Mutating a minibinder against a halobacterial MarR family regulator

A tyrosine on an exposed strand was the most distinctive feature of this site on a MarR family transcriptional regulator from Halobacteria. Near it lay a helix bearing two arginines, a proline-rich loop and an acidic tail. All structures and binding effects described here were predicted by computation, and none was measured.

Target sequence: MTDFSDPRPPLPEWILDAYDVLCTHSFNSAANEDSQSIPREEAIEVLCSSDELALEPEDATHAVSRLIERGYFYEVDSELRVTIPEE

Starting binder, 82 residues: SFIYYLYKEVVKYLGFKNPKVKYYVDKEVNFKVIVFIDENGNAVVVWIDKDGDVYGYIDTKDKKVYIIKAGKSAKEFFKLLQ

A model of the two together, with the target as the first chain:
Amino acid sequence: MTDFSDPRPPLPEWILDAYDVLCTHSFNSAANEDSQSIPREEAIEVLCSSDELALEPEDATHAVSRLIERGYFYEVDSELRVTIPEE
Amino acid sequence: SFIYYLYKEVVKYLGFKNPKVKYYVDKEVNFKVIVFIDENGNAVVVWIDKDGDVYGYIDTKDKKVYIIKAGKSAKEFFKLLQ
């Protein structure tokens, strides 16, 4: 239903895995499913504590930076917001 | 100039007040991201892909709009918002 062409460039698989982890976390922690944001510092902590990823802080910071540079997140007042590709 | 043009359009057509501008360039894939954020947390995100095609995402209190492709000009992006 939400499948459509995505203009954002692809990223290395481990960074896309980080993206998936963060999106899942933000959905689960939001009281309102319309809210798709996560504080930047929390995002770093989530990536470092993920059983599948267990990134070093430097790698977690790098992954977040790459996600922003390629249009997967945008940052407002230290919160990462997910682009919602629908309609 | 291009970013300045976009800035003026965001202020004029979307009513952003003195927006902050963030600009990112990934030279490996020639992808550009421009973000405008006003004091209320409203945001406009513009992407320019390797072929020069312009895309946008609008995240304001009143609407969230994903524009898949707005042509080769930011003008057409903002026209779709009318």

The binder met the site with its sheet. Its Ala43, Val45, Tyr57 and Asp59 surrounded that tyrosine, target Tyr74, while its Asp26 and Glu28 paired with target Arg66 and Arg70. Each design was made from, and compared with, the best so far, called the template.

1. Variant K22Y/V33W/W47L had far lower predicted affinity than the template. In the template's strands, Lys22 hydrogen-bonded to the backbone of target Glu75, Val33 grazed target Ile68, Glu69 and Gly71, and Trp47 lay against target Gly71 and Thr83. The variant could not be placed reliably on the target, so no new contacts could be read and no single mutation blamed.

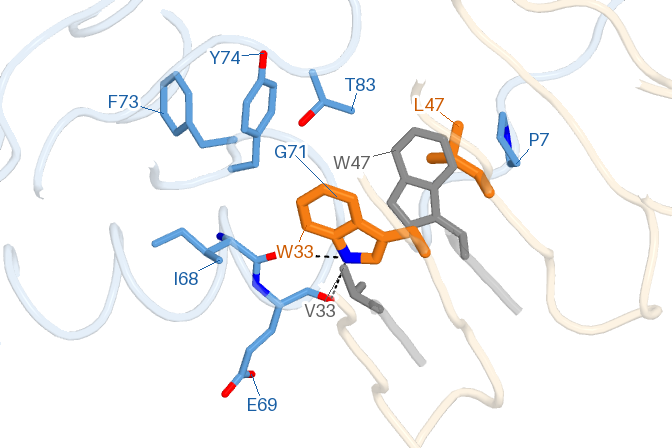
V33W and W47L near target Ile68, Glu69, Gly71 and Thr83, with old side chains gray, new ones orange and target residues blue. Each close-up shows one of several predicted models, with close polar atoms joined by dashes; a bond that most other predictions lack is treated as absent in the text.

2. The sequence containing Y66R was predicted to bind about as tightly as the template. Tyr66, in a binder loop, had only brushed target Ile84 and Glu86. Arginine rested against Glu86 without forming a salt bridge, and binder Ile67 picked up target Pro85, but the mutation was not kept.

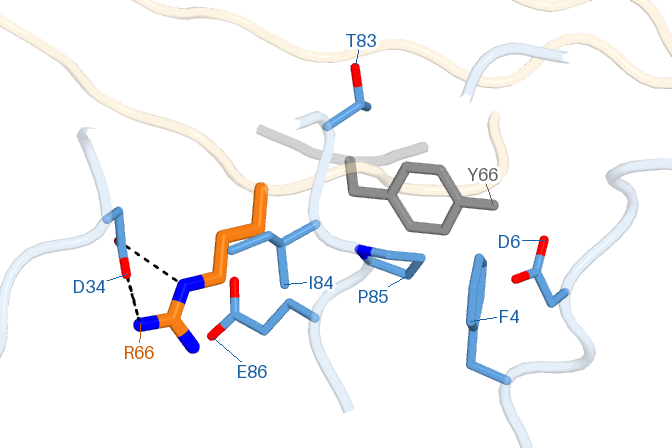
Y66R beside target Ile84, Pro85 and Glu86.

3. With E28D, the binder was expected to roughly match the template. Loop residue Glu28 had formed salt bridges with target Arg66 and Arg70, whereas the shorter aspartate made no lasting contact. These pairs apparently added little, as is common for salt bridges exposed to water.

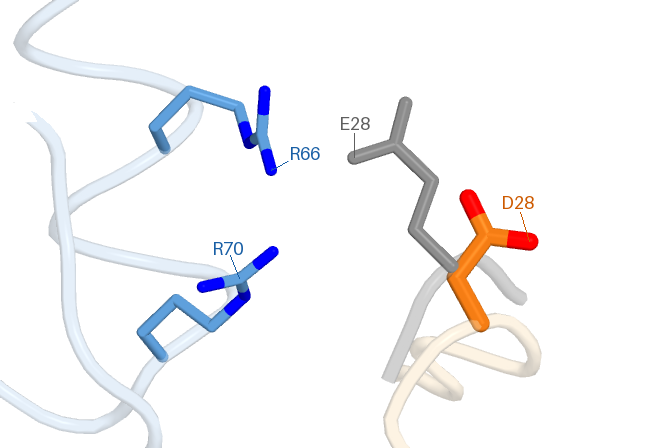
E28D with target Arg66 and Arg70.

4. Variant F31P left predicted affinity about level. Phe31, on the binder's second strand, had covered target Arg8, Pro9 and Arg70; proline kept only Pro9, and some neighboring salt bridges went. Gains elsewhere may have compensated: binder Val33 reached target Arg70, Trp47 hydrogen-bonded to that arginine's backbone, and Ile37 met target Tyr74. The template stayed.

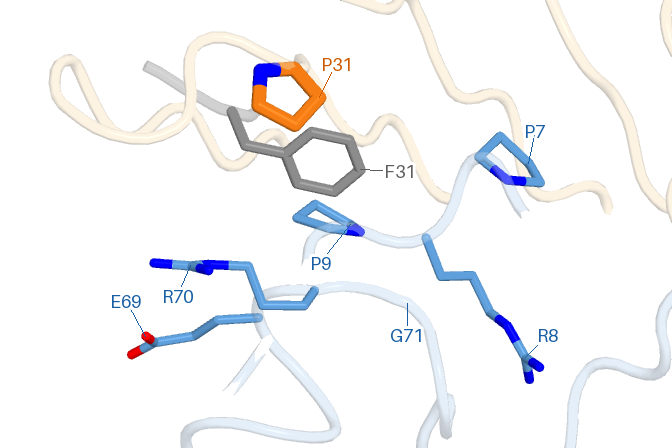
F31P near target Arg8, Pro9 and Arg70.

5. The sequence containing V33L bound with essentially unchanged tightness in the prediction. Leucine turned the light touch of Val33 into packing against target Glu69 and Gly71. Binder Trp47 gained a hydrogen bond to the backbone of target Arg70, while binder Glu28 and Val29 let go of that arginine. There seemed to be room for leucine, but no net benefit.

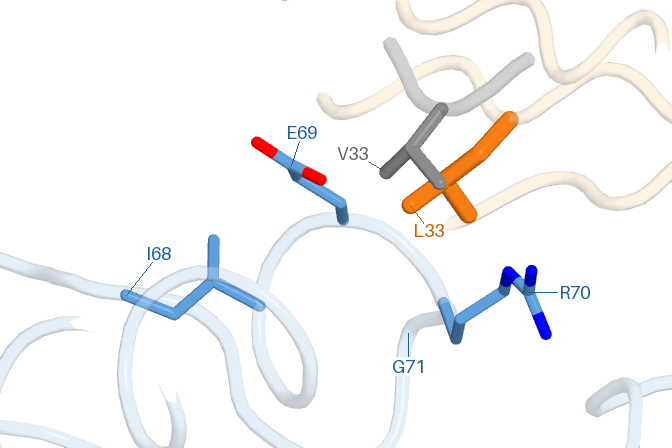
V33L beside target Glu69, Arg70 and Gly71.

6. Against E28G/A43G/D59E, the template was predicted to remain the better binder. Gly28 gave up the salt bridges to target Arg66 and Arg70, and Gly43, on the third strand, only skimmed the target Tyr74 ring that alanine had packed against. On the fourth strand, Glu59 kept the hydrogen bond to Tyr74 but lost the aspartate's packing and its salt bridge to target Arg81. Since design 3 had shed the Glu28 bridges harmlessly, a looser fit around Tyr74 was a plausible cause, though no mutation was isolated.

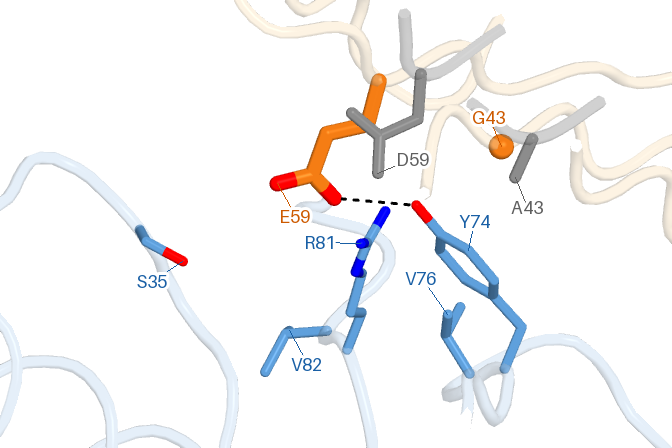
D59E and A43G around target Tyr74, Val76 and Arg81.

7. Variant E9Q/L14F/V65I roughly matched the template in computed affinity. Binder positions 9 and 14 lay in the first helix and position 65 in a loop, and none held a steady contact with the target before or after. Elsewhere, binder Asp26 lost its salt bridge to target Arg66 and binder Ile67 gained target Pro85, with no evident net effect.

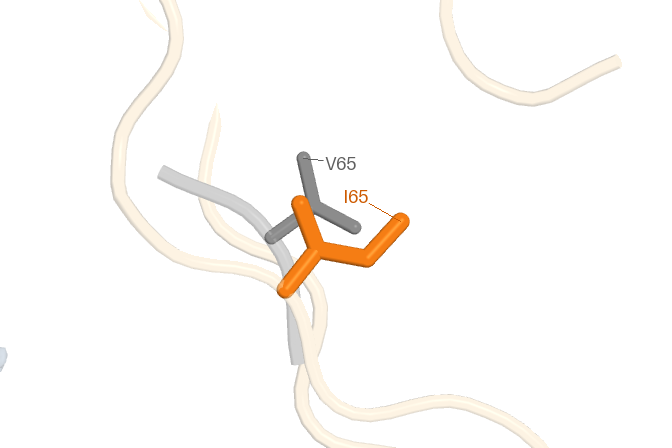
V65I, with no target residue close enough to be drawn.

8. The sequence containing F31M was predicted to bind more loosely. Methionine stayed on target Pro9 and Arg70 but lost the Arg8 contact of Phe31. A flexible chain may have suited this patch less than a flat ring. Yet proline had also lost Arg8 without penalty, so that contact alone did not explain the decline.

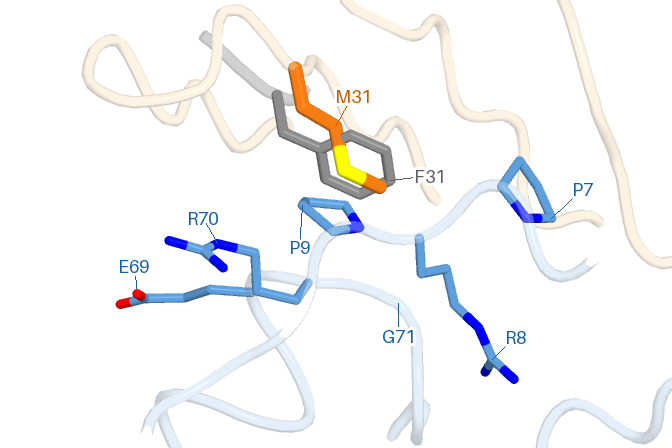
F31M near target Arg8, Pro9 and Arg70.

9. With V33R, the binder was expected to fall behind the template. Where valine had hardly touched, arginine hydrogen-bonded to the backbone of target Ile68 and lay on Gly71. However, binder Tyr24, Phe31 and Trp47 lost their packing on target Glu69, Arg8 and Gly71, respectively. The long, charged side chain probably disturbed its neighbors more than leucine had.

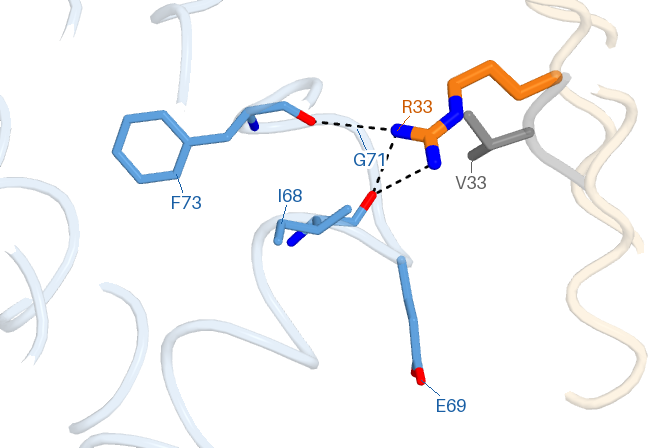
V33R beside target Ile68, Glu69 and Gly71.

10. Variant V65I, now on its own, had about the template's predicted affinity. Neither side chain at this loop position engaged the target. Around target Tyr74, binder Val35 gained packing and Asp59 lost it, and binder Asp26 again released target Arg66. The starting design remained the template.

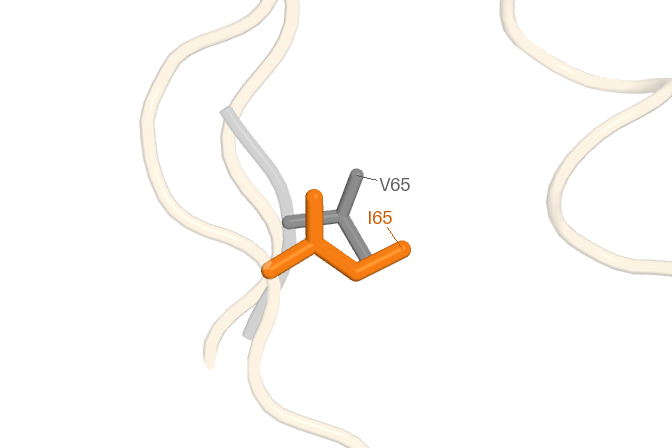
V65I, too far from the target for any of its residues to be shown.

11. The sequence containing I37H was predicted to bind more tightly and became the template. Histidine, on the second strand, packed against target Val76 as isoleucine had. Binder Lys22 gained a salt bridge to target Glu75 and Ile67 met target Pro85, while Asp26 lost target Arg66. A polar ring may have suited a spot flanked by target Glu75 and Asp77 better than a purely hydrocarbon side chain.

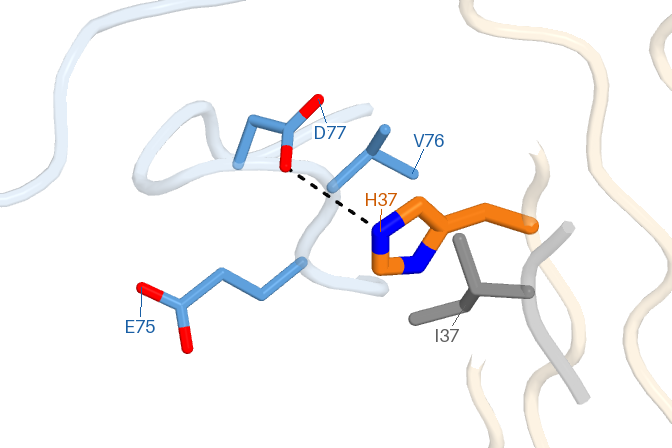
I37H with target Glu75, Val76 and Asp77.

12. Against A43D, the template was expected to be by far the stronger binder. Ala43 had rested its methyl group on target Tyr74, and the aspartate variant yielded no trustworthy binding pose. Burying a carboxylate against that ring, near the binder's own Asp59, would probably have been costly.

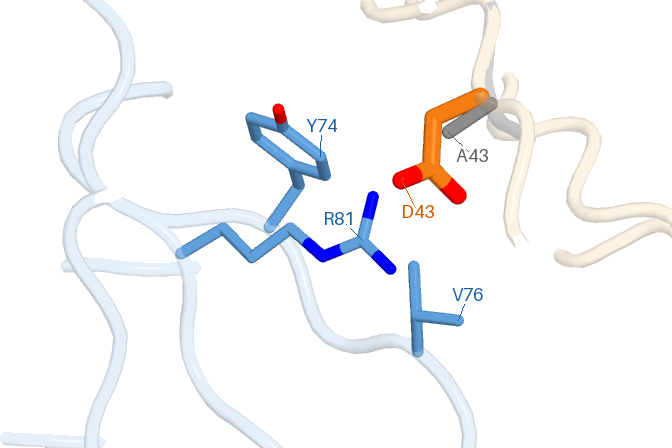
A43D laid onto the earlier design's pose, with target Tyr74, Val76 and Arg81.

13. Variant A43Y showed a large drop in predicted affinity. Tyrosine touched more of the target than alanine had, adding Val76 and Arg81 to Tyr74. But the hydrogen bond from the backbone of binder Gly41 to target Arg81 disappeared, as did one from binder Lys64 to the backbone of target Asp34. The ring likely wedged the surfaces apart; together with design 12, this suggested a space fit for a small, uncharged residue.

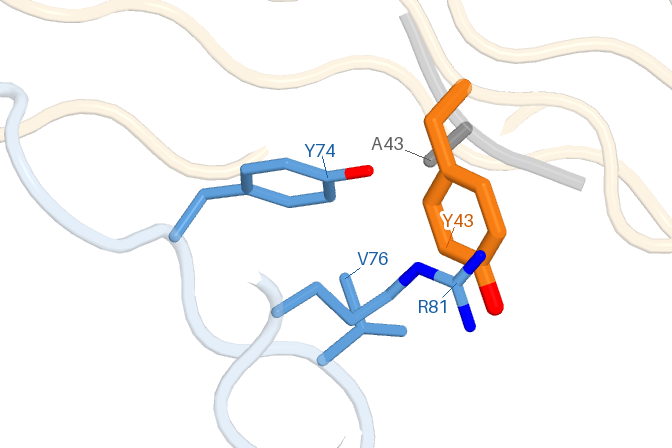
A43Y against target Tyr74, Val76 and Arg81.

14. The sequence containing Y66R, this time alongside His37, bound with about unchanged tightness in the model. In this template Tyr66 packed on target Ile84, Glu86 and Glu87, and arginine retained only Ile84. A new backbone hydrogen bond between binder Ile67 and target Ile84, and the restored bridge from binder Asp26 to target Arg66, may have offset the loss. The mutation was again left out.

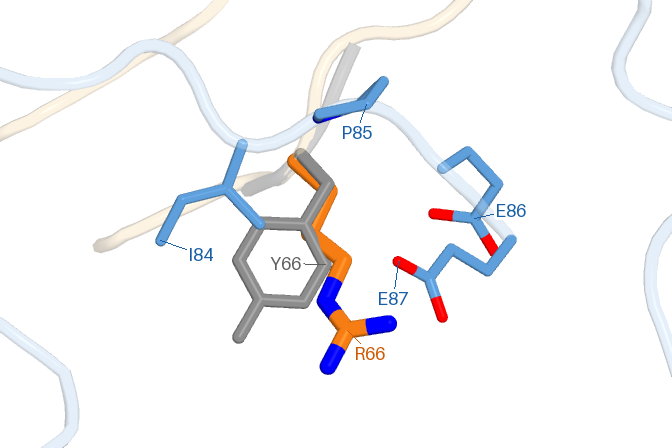
Y66R along target Ile84, Pro85, Glu86 and Glu87.

15. With F31Y, the binder was expected to do worse than the template. Tyrosine kept target Pro9 but lost the Arg8 and Arg70 contacts of phenylalanine. Binder Val29 also left target Pro9, and Asp59 lost its salt bridge to target Arg81, despite some new packing elsewhere. The added hydroxyl may have shifted how the sheet sat on the target.

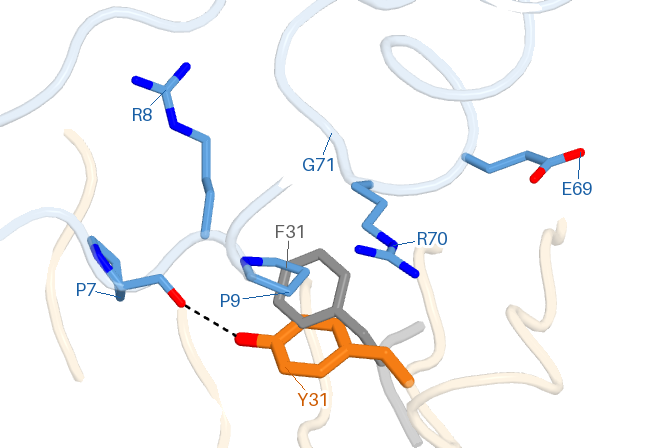
F31Y near target Arg8, Pro9 and Arg70.

16. Variant Y24R had reduced predicted affinity. On the first strand, arginine packed on target Ile68 as tyrosine had, but made no salt bridge with nearby target Glu69 or Glu75. Farther off, binder Lys64 lost its hydrogen bond to target Asp34, and Ile67 left target Phe4. An aromatic ring was probably the better cover for the hydrophobic isoleucine.

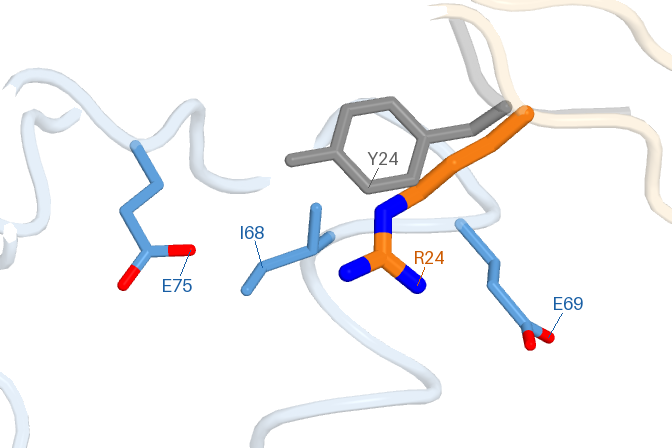
Y24R with target Ile68, Glu69 and Glu75.

17. The sequence containing Y57L/Y66R/I67M was predicted to bind more tightly, and all three mutations entered the template. Leu57, on the fourth strand, kept target Tyr74 but gave up the tyrosine's contacts with Thr83 and Ile84. Binder Arg66 still packed on target Ile84 and Glu86 and now formed a salt bridge with target Asp34. Ile67 had touched target Phe4, Thr83 and Pro85; Met67 packed on Pro7, Arg8 and Thr83 and made backbone-to-backbone hydrogen bonds with Ile84 and Glu86. This strand-like pairing with the target's tail may have driven the gain. Y66R alone had twice been neutral, but the share of each mutation remained unknown.

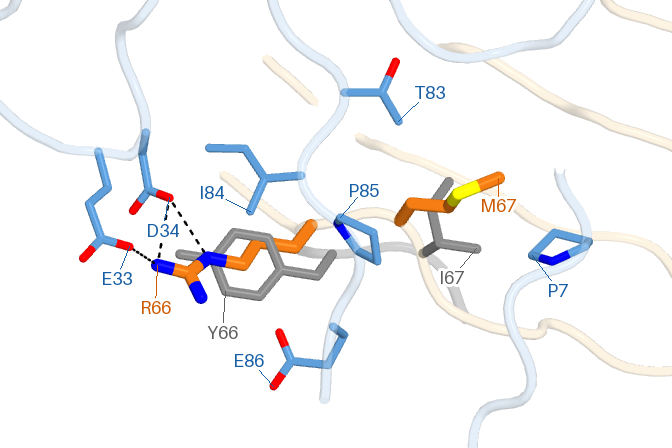
I67M and Y66R among target Pro7, Asp34, Thr83, Ile84 and Glu86.

18. With I68T, the binder was expected to outperform the template, and the mutation was carried forward. Binder Ile68, on the fifth strand, had packed on target Met1 and Glu86. Threonine lost Met1 but kept Glu86 and hydrogen-bonded to it, while binder Phe31 gained target Pro7. Threonine is branched like isoleucine and sits well in strands, and its hydroxyl likely made it a better neighbor for the acidic tail.

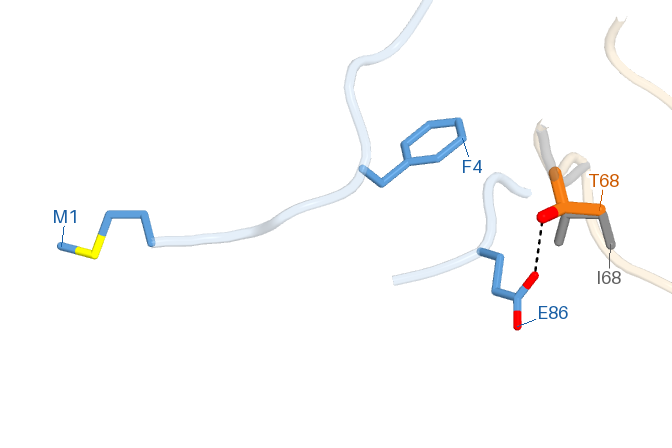
I68T with target Met1, Phe4 and Glu86.

19. Variant D26G/F31M/V33Y had much lower predicted affinity. Gly26, on the first strand, abandoned the salt bridges to target Arg66 and Arg70, and Met31 lost the Pro7 and Arg8 contacts of phenylalanine. Tyr33 went beyond valine's light touch, hydrogen-bonding to the backbone of target Ile68 and packing on Ile68, Glu69 and Gly71, while binder Trp47 lost Gly71, an echo of design 9. F31M had already been unfavorable alone, but the blame could not be apportioned here.

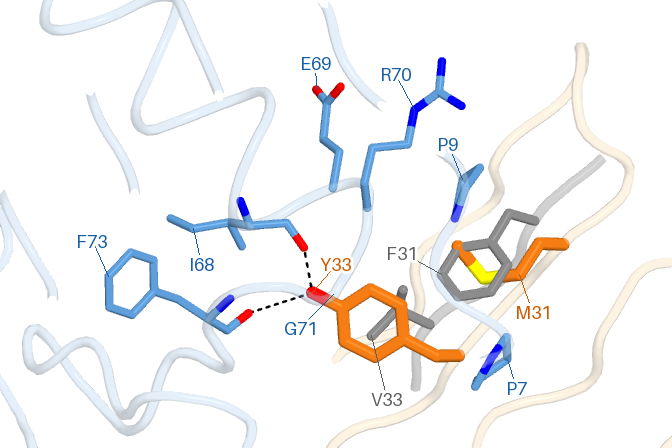
F31M and V33Y near target Pro9, Ile68, Glu69, Arg70 and Gly71.

Design 18 was the best overall. It carried I37H/Y57L/Y66R/I67M/I68T and was predicted to bind far better than the start, with a confidently modelled interface.

Final binder: SFIYYLYKEVVKYLGFKNPKVKYYVDKEVNFKVIVFHDENGNAVVVWIDKDGDVYGLIDTKDKKVRMTKAGKSAKEFFKLLQ

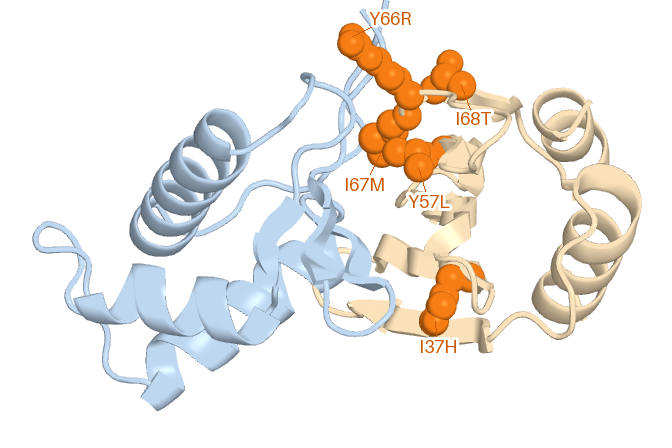
The final complex, with the target pale blue, the binder pale orange and side chains that differ from the start as orange spheres.

The predictions favored a close fit around target Tyr74, supplied in the final binder by Val45, Leu57 and Asp59, with Asp59 and the Gly41 backbone also holding target Arg81. Position 43 did best as alanine, without added bulk or negative charge. Along the target's helix and proline-rich loop, the favored binder residues were Tyr24 over arginine and Phe31 over methionine or tyrosine, though proline was tolerated there. Trp47 covered target Gly71 and Thr83, and nearby position 33 suited valine or leucine; every design with something larger there fared worse.

Beside the target's acidic residues, the predictions favored polar side chains that still packed. In the final model, binder His37 lay on target Val76 and hydrogen-bonded to Asp77, Thr68 hydrogen-bonded to target Glu86, and binder Arg66 bridged to target Glu33 and Asp34 while Met67 paired its backbone with the tail. The binder's salt bridges to target Arg66, by contrast, could be lost at little predicted cost. The main thing to avoid was a long or bulky side chain at binder position 33 or 43, where new contacts came at the expense of existing ones.